Reshaping a minibinder for MipA

The target was the structural protein MipA from Alcaligenaceae.

Target sequence: MGQDLVGGGIAVAPWYPGADSYRILPVPIVNFQRGPFFISNSQGLPGVGLKMNVAPDLSVGVRLGMGLGRKEKRSERLEGLGDIDRHAQYGVFAEWKPGRWSASISYTQAAKSGYGGTLSARGSYAIWQEGRHNVQVGAGLEWGNSDHMQTWFGVTPEQSARSGAGLPAYRPSSGLRSGVAFASWSYRMTERWRVISLIGVQTLVGDAADSPIVERKTAGFGSVGLTYSF

Starting minibinder: EKKKKDDDDDDEFHAMMKALGKFFEKFLKNNNFDDDDEKIISFLFEKIMYWYDFVDDDDGDFGYKYYRFFLSIFGRVVERRRRQ

Backbone model:
């Protein structure tokens, strides 16, 4: 039962949803579980939680983590809009992993008042599972409530007045925010060492895609890392 | 009054993570979990907090800080496994 692991890697992704520029950042990789308690990554970010099996292949749980926010200094497009602060997040999730399939649904709420929440659904399938190799492909959708959409994609009249880029005011509704498609590969080099990699593409849709903040609706992302099982 | 949210948010975040870490350590001790598990959890919480601070301060230059961070993680985990 060598589930416990620690590792790290590098990732390339947009600075924020809709950015036309990419950042390179280190990413931790962690999986540690004792009973119902776990420490693991969710969508690339380390967090903690409780989960339990409620049926074969099916688990439910709660998760606590952090949202990174968005700093206006990262783009001229954002000049004058102010920051989205770093904030705690909490959520609930269900995971179903029969055989080669993996599916999940989760709701994540920002603890900061007014930042809103999102609903995410993802699915993947292991198209190659041979001894040392594991290749998965998958896709997902994300919905935002009104507060989430306004926080990340809205421009208030006050923000518009301060905008260095001259952005018009914009008030998005709740709705489908984005879709993603991805593929991952992992290779067990030794009993303890594993290489993992991920590539994908995300596209904003609906009111998120129409936001004056958005410079690029569709962006790629990728990462590669190394883990040690203990 | 200048609203420097970074400092206030950092203090709340660190306080929350420290409280959560203490809770998990106490829970594990009360349920007779291994002392090594308690040390691993404390170590992971510390490194997670460090990483969130690193990403928040990130100006795009991650080289040396990134190297030091992962070197400290891998070194300690490997050492514990050797002790059996």
């Amino acid at each position: 039962m060598g589930q416990d692991l620690v590792g790290g890697g590098i990732a390339v992704a947009p600075w924020y949803p809709g950015a036309d520029s990419y950042r390179i950042l280190p990413v931790p990789i962690v999986n540690f579980q004792r009973g119902p308690f776990f420490i693991s990554n969710s969508q690339g970010l380390p967090g903690v939680g409780l989960k339990m099996n409620v049926a074969p292949d099916l688990s439910v749980g709660v998760r606590l983590g952090m949202g990174l926010g968005r700093k206006e200094k990262r783009s001229e497009r954002l000049e004058g809009l102010g920051d989205i602060d770093r904030h705690a997040q909490y959520g609930v999730f269900a995971e179903w992993k029969p055989g080669r399939w993996s599916a999940s649904i989760s709701y994540t709420q920002a603890a900061k008042s007014g930042y809103g929440g999102t609903l995410s659904a993802r699915g993947s399938y292991a198209i190659w599972q041979e001894g040392r190799h594991n290749v998965q492909v998958g896709a997902g959708l994300e919905w935002g409530n009104s507060d989430h959409m306004q926080t990340w994609f809205g421009v208030t009249p006050e923000q518009s007045a301060r905008s260095g880029a001259g952005l018009p005011a914009y008030r998005p509704s709740s709705g489908l925010r984005s879709g993603v498609a991805f593929a991952s590969w992992s290779y067990r080099m030794t009993e303890r060492w594993r290489v993992i990699s991920l590539i994908g593409v995300q596209t904003l849709v609906g009111d998120a895609a129409d936001s004056p903040i958005v410079e690029r609706k569709t962006a790629g992302f990728g990462s590669v890392g190394l883990t040690y099982s203990f | 009054e200048k609203k420097k949210k970074d400092d206030d948010d950092d203090d709340e975040f660190h306080a929350m993570m420290k409280a959560l870490g203490k809770f998990f350590e106490k829970f594990l001790k009360n349920n007779n979990f291994d002392d090594d598990d308690e040390k691993i959890i404390s170590f992971l919480f510390e490194k997670i907090m460090y990483w969130y601070d690193f990403v928040d301060d990130d100006d795009g230059d991650f080289g040396y800080k990134y190297y030091r961070f992962f070197l400290s993680i891998f070194g300690r985990v490997v050492e514990r496994r050797r002790r059996q």

All structures and binding effects here are computational predictions, with no experimental measurements behind them.

1. The first candidate was Asp58Glu + Phe70Thr. Binder Asp58 had a salt bridge to target Arg23 and a backbone hydrogen bond with target Arg74, while Phe70 covered the target's Gly8, Pro26, Val27 and Pro28. The calculation disfavored the pair and could not place the binder reliably. Small, polar threonine may have suited that nonpolar patch poorly.

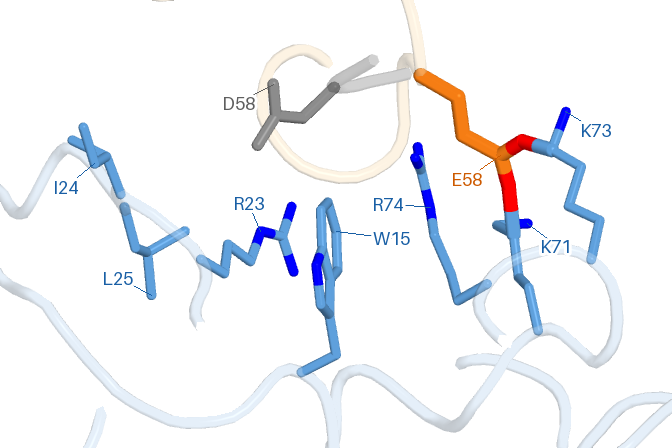
Asp58Glu near target Arg23 and Arg74, with the old side chain gray, the new one orange and target residues blue. The close-ups each come from a single predicted structure, whose polar contacts are dashed; some don't hold up in repeat predictions, and the text doesn't count them.

2. Next came Phe13Val + Phe45Met + Asp56Glu. On the target, Phe13 touched Met66 and Arg86, Phe45 touched Ile39 and Val48, and Asp56 met Lys71 and Arg86. The set was predicted to be tolerated, with no clear change, and was not kept. Val13 still reached target Met66, Met45 reached Val48 and Glu56 retained both partners, so neither aromatic ring appeared essential.

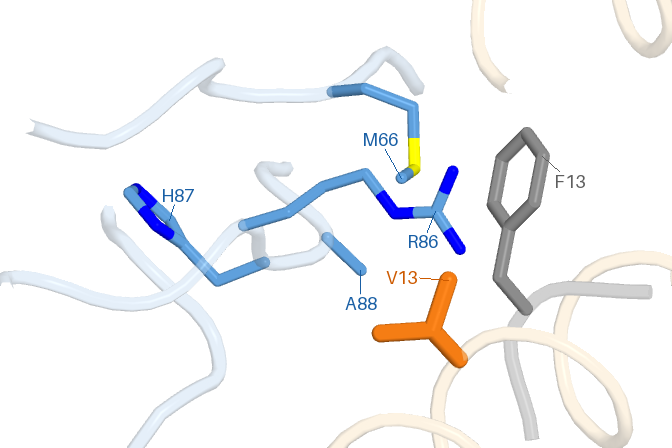
Phe13Val beside target Met66 and Arg86.

3. Trp51Tyr + Asp56Tyr replaced a tryptophan that hydrogen-bonded to the backbone of target Pro26 and lay against Pro28, Leu45 and Pro46, along with the salt-bridge partner of target Lys71. The result was a predicted loss, with no dependable binding geometry. Tyrosine probably could not reproduce the indole's breadth and hydrogen bond, though the missing charge may also have mattered.

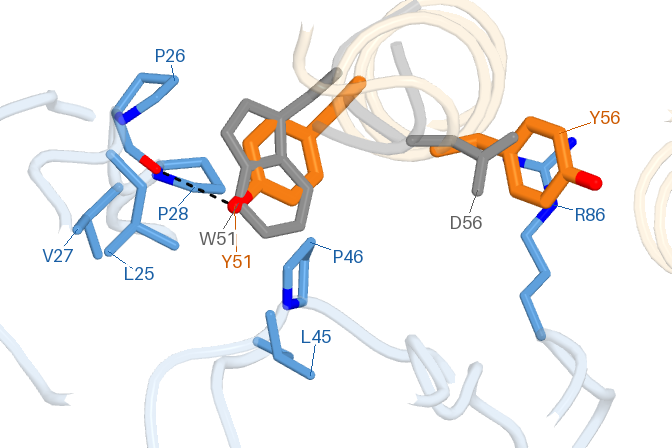
Trp51Tyr and Asp56Tyr with target Pro26, Pro28, Pro46 and Arg86.

4. In Asp37Tyr + Trp51Arg + Asp59Trp, Trp51 changed again, together with Asp37, which paired with target Arg34, and Asp59, which grazed target Arg74. This was predicted to be severely damaging, and the binder's placement became uncertain. Putting a charge into the tryptophan's nonpolar site was a plausible cause, as was removing the salt bridge.

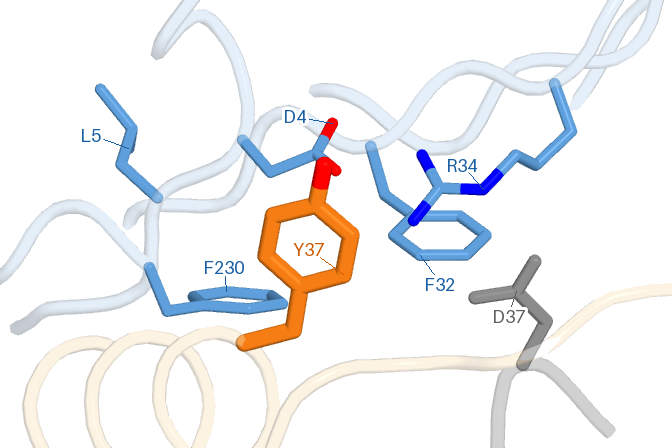
Asp37Tyr, overlaid on the earlier design's pose, near target Phe32 and Arg34.

5. Asn31Ala + Asp53Asn + Asp56Glu involved one residue without a lasting target contact, Asn31, and two that formed salt bridges, Asp53 with target Arg86 and Asp56 with target Lys71. The calculation favored it, and it became the working design. Asn53 made a backbone hydrogen bond with target Arg86, and Glu56 switched to target Arg23 and Arg74. Binder Glu12 also gained a salt bridge to target Lys112, although Asp10 lost its own to target Arg86. Glutamate's extra reach may have helped, but it had brought no gain with different companions in candidate 2.

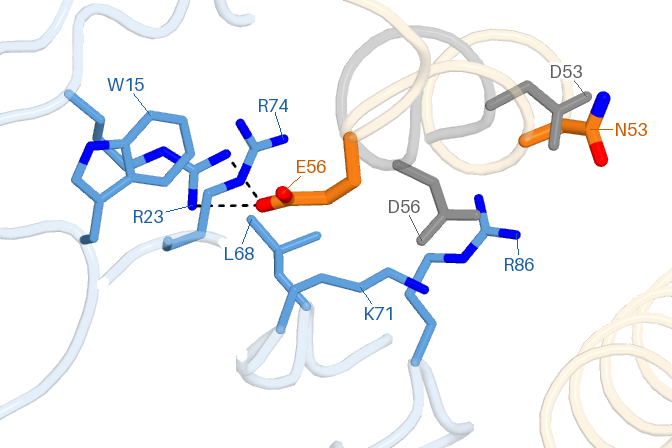
Asp56Glu and Asp53Asn among target Arg23, Lys71, Arg74 and Arg86.

6. Tyr67Phe + Arg82Glu altered two residues of the binder's fourth helix, neither in sustained contact with MipA. A predicted gain followed, and both substitutions were carried forward. The new side chains did not engage the target either, so contacts did not explain the result.

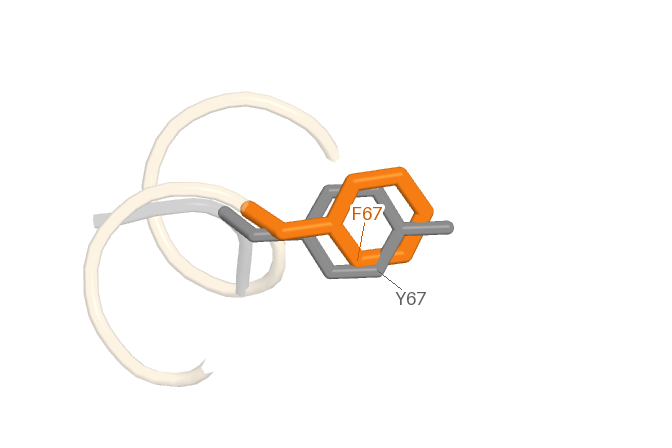
Tyr67Phe, with no target residue near enough to draw.

7. Lys5Glu + Phe70Leu changed a lysine that made no regular contact in the working design and the ring covering target Gly8 and Pro26 to Pro28. The pair was predicted to be advantageous and joined the working design. Glu5 stayed clear, and Leu70 touched only target Gly8, but binder Tyr66 gained hydrogen bonds to the backbone of target Gly9 and Val27. Leucine may have made room for Tyr66 while preserving nonpolar cover that threonine could not, though neither was tried alone.

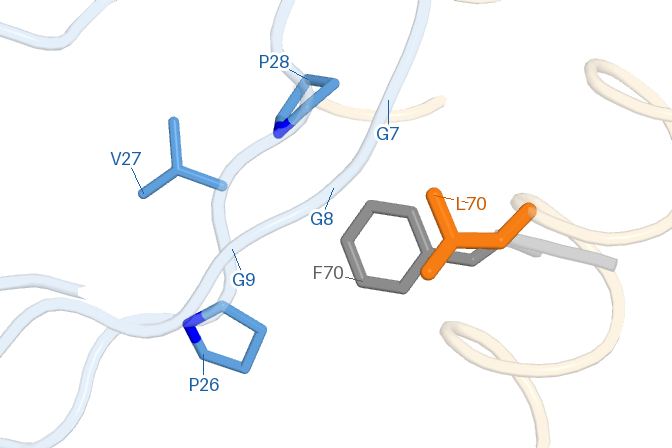
Phe70Leu over target Gly8, Pro26, Val27 and Pro28.

8. Tyr52Val + Arg81Tyr came next. Tyr52 hydrogen-bonded to the backbone of target Pro46 and rested against Pro46, Met66 and Leu68; Arg81 lay along target Phe230 and the like-charged Arg192. The calculation strongly disfavored the candidate. Val52 gave up target Pro46 and Leu68, and Tyr81 retained only target Phe230. A new salt bridge from binder Glu82 to target Arg192 apparently could not offset the lost packing.

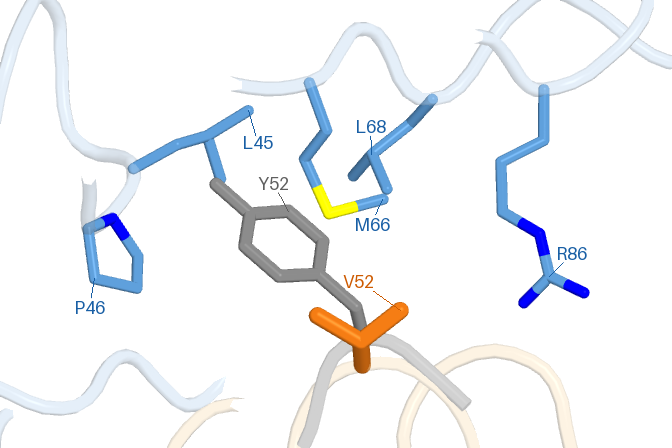
Tyr52Val beside target Pro46, Met66 and Leu68.

9. Phe13Ile + Asp58His + Arg81Lys affected binder contacts with target Met66 and Arg86, target Arg74, and target Arg192 and Phe230, respectively. The predicted loss was large. Ile13 only brushed target Arg86, His58 lost the salt bridge, and Lys81 kept arginine's neighbors. Since valine had been tolerated at position 13, lost charge pairing was a reasonable suspect, including that of binder Glu12 with target Lys112.

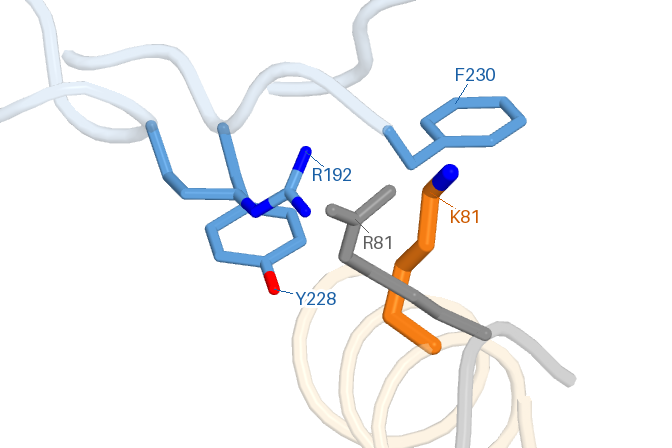
Arg81Lys near target Arg192, Tyr228 and Phe230.

10. Ile40Val + Leu44Ser + Arg81Tyr changed Arg81, beside target Arg192 and Phe230, and two third-helix residues resting on target Phe32, with Leu44 also reaching target Ile39. It was predicted to be highly damaging, and no trustworthy complex emerged. Smaller side chains, especially polar serine, probably left this hydrophobic surface poorly covered.

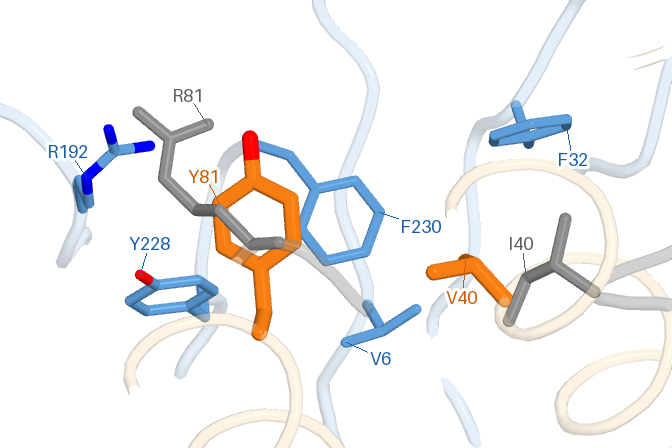
Arg81Tyr and Ile40Val with target Phe32, Arg192 and Phe230.

11. Tyr52Asn + Ile73Glu replaced the tyrosine spanning target Pro46, Met66 and Leu68 and an isoleucine against target Val6. A large predicted loss resulted, leaving the binding arrangement unresolved. Like valine, asparagine likely lacked tyrosine's reach, while glutamate would have put a charge against a nonpolar side chain.

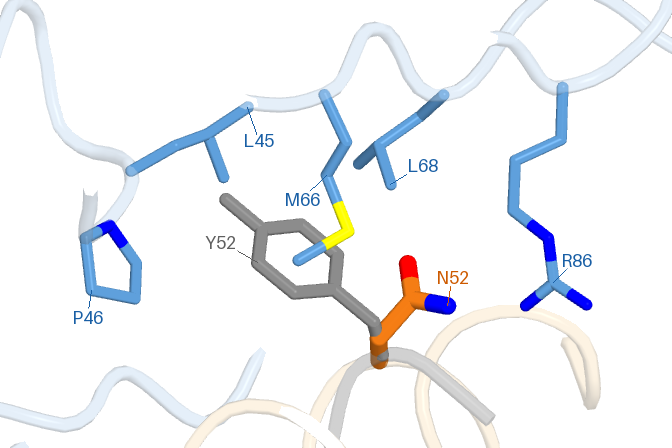
Tyr52Asn near target Pro46, Met66 and Leu68.

12. In Asp10Ala + Ile40Val + Ile41Phe, Asp10 had only skimmed target Arg86, both isoleucines touched target Phe32, and Ile41 also met target Phe37. This candidate was heavily disfavored by the calculation. Yet Phe41 added target Phe38 and Ile39, and Val40 added target Phe230. Binder Glu12 and Phe13 lost contacts farther away, suggesting that local additions came at the expense of overall fit.

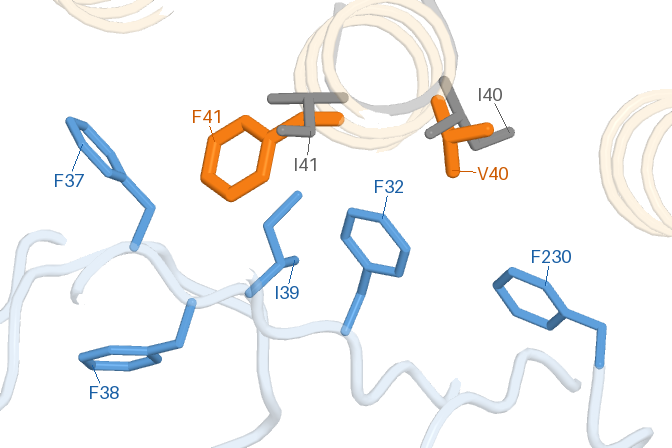
Ile41Phe and Ile40Val against target Phe32, Phe37, Ile39 and Phe230.

13. Ile41Phe + Phe43Ala revisited the isoleucine beside target Phe32 and Phe37 and trimmed a residue with no persistent target contact. The calculation predicted a steep loss. Phe41 touched target Phe32 and Ile39, while binder Leu20, Phe24 and Phe27 each lost a hydrophobic partner. Added bulk at 41, or lost internal support at 43, may have displaced the second helix.

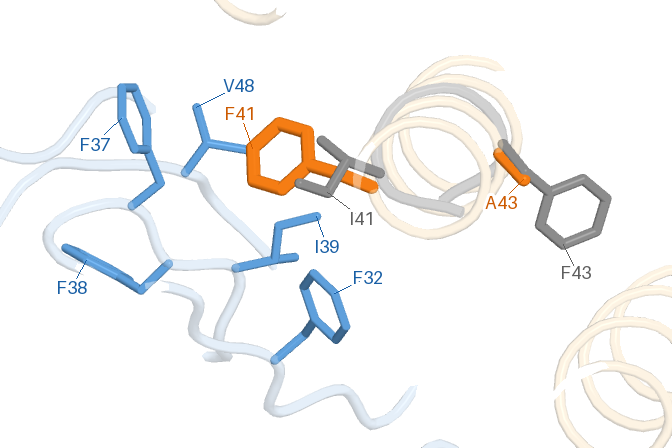
Ile41Phe and Phe43Ala near target Phe32, Phe37 and Ile39.

14. Phe24Leu + Arg81Tyr changed a ring lying against target Phe37 and the arginine alongside target Arg192 and Phe230. The pair was predicted to be very damaging. Leu24 no longer held on to the target, and Tyr81 kept only target Phe230. Binder Tyr52 and Asn53 also lost their backbone hydrogen bonds with target Arg86, so either substitution may have shifted the binder.

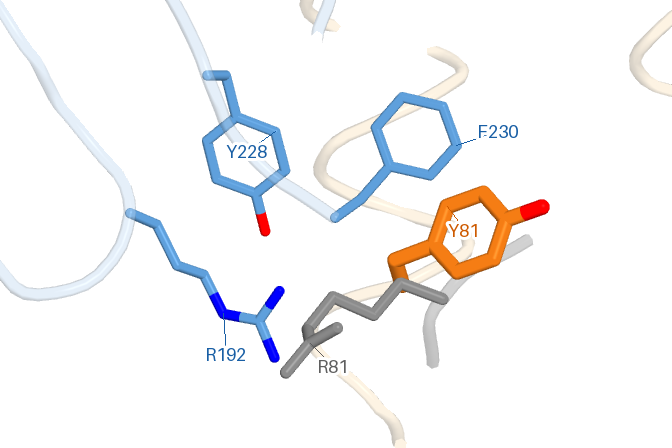
Arg81Tyr beside target Arg192, Tyr228 and Phe230.

15. Ile41Phe + Ile48Leu + Arg81Tyr altered residues touching target Phe32 and Phe37, target Pro46, and target Arg192 and Phe230, respectively. Here the calculation was strongly unfavorable. Phe41 added target Ile39 and Leu48 added target Pro28, but binder Glu12 and Asn53 lost polar contacts. Ile41Phe and Arg81Tyr had each appeared only in large predicted losses, which cast suspicion on both without isolating either.

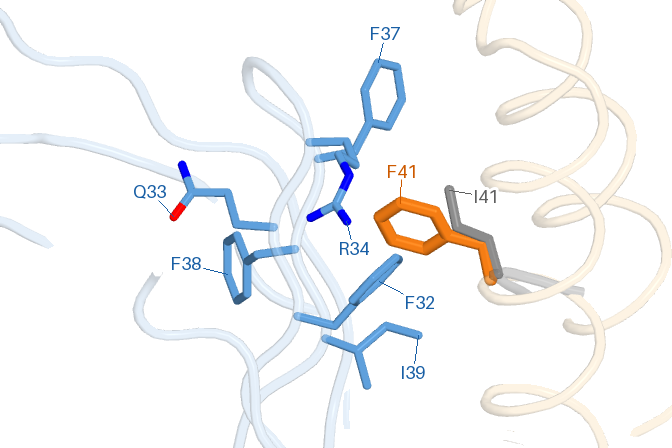
Ile41Phe among target Phe32, Phe37 and Ile39.

16. Leu44Ala + Asp58Gly + Tyr66Glu replaced the leucine on target Phe32 and Ile39, the aspartate paired with target Arg74, and the tyrosine bonded to the backbone of target Gly9 and Val27. The outcome was a predicted loss. Ala44 scarcely reached target Ile39, Gly58 had a backbone hydrogen bond in place of the salt bridge, and Glu66 touched only target Pro26. Each of these reductions could have contributed.

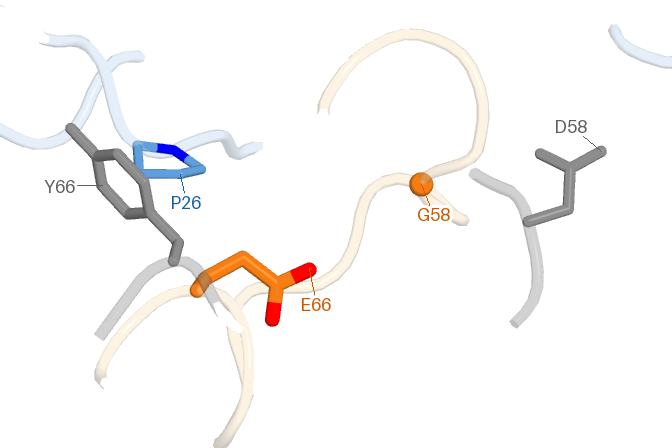
Tyr66Glu and Asp58Gly, with the old binder overlaid on the new pose and target Pro26 drawn.

Candidate 7 was the best overall, with a confidently modelled interface and a large predicted gain over the start. It carried Lys5Glu + Asn31Ala + Asp53Asn + Asp56Glu + Tyr67Phe + Phe70Leu + Arg82Glu.

Final sequence: EKKKEDDDDDDEFHAMMKALGKFFEKFLKNANFDDDDEKIISFLFEKIMYWYNFVEDDDGDFGYKYFRFLLSIFGRVVERRERQ

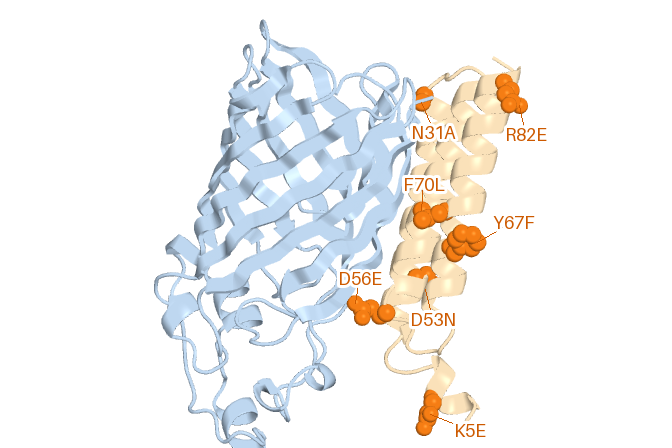
The final complex, with the target pale blue, the binder pale orange and side chains differing from the start as orange spheres.

The predictions favored broad hydrophobic coverage of MipA, anchored by aromatics that also hydrogen-bonded to its backbone: binder Trp51 at target Pro26, Tyr52 at target Pro46, and Tyr66 at target Gly9 and Val27. Around them, they favored binder Phe24 against target Phe37, aliphatic side chains at 40, 41 and 44 over target Phe32, leucine at 70 over target Gly8, and isoleucine at 73 against target Val6. Acidic binder residues at 12, 37, 56 and 58 complemented the target's Lys112, Arg34, Arg23 and Arg74.

Because substitutions always came in groups, the cautions rest on combinations. The predictions argued against replacing the aromatic anchors, putting small or polar residues on the hydrophobic patches, enlarging Ile41 and giving up Asp58. They also favored keeping binder Arg81 against target Phe230, despite the like charge of target Arg192 nearby.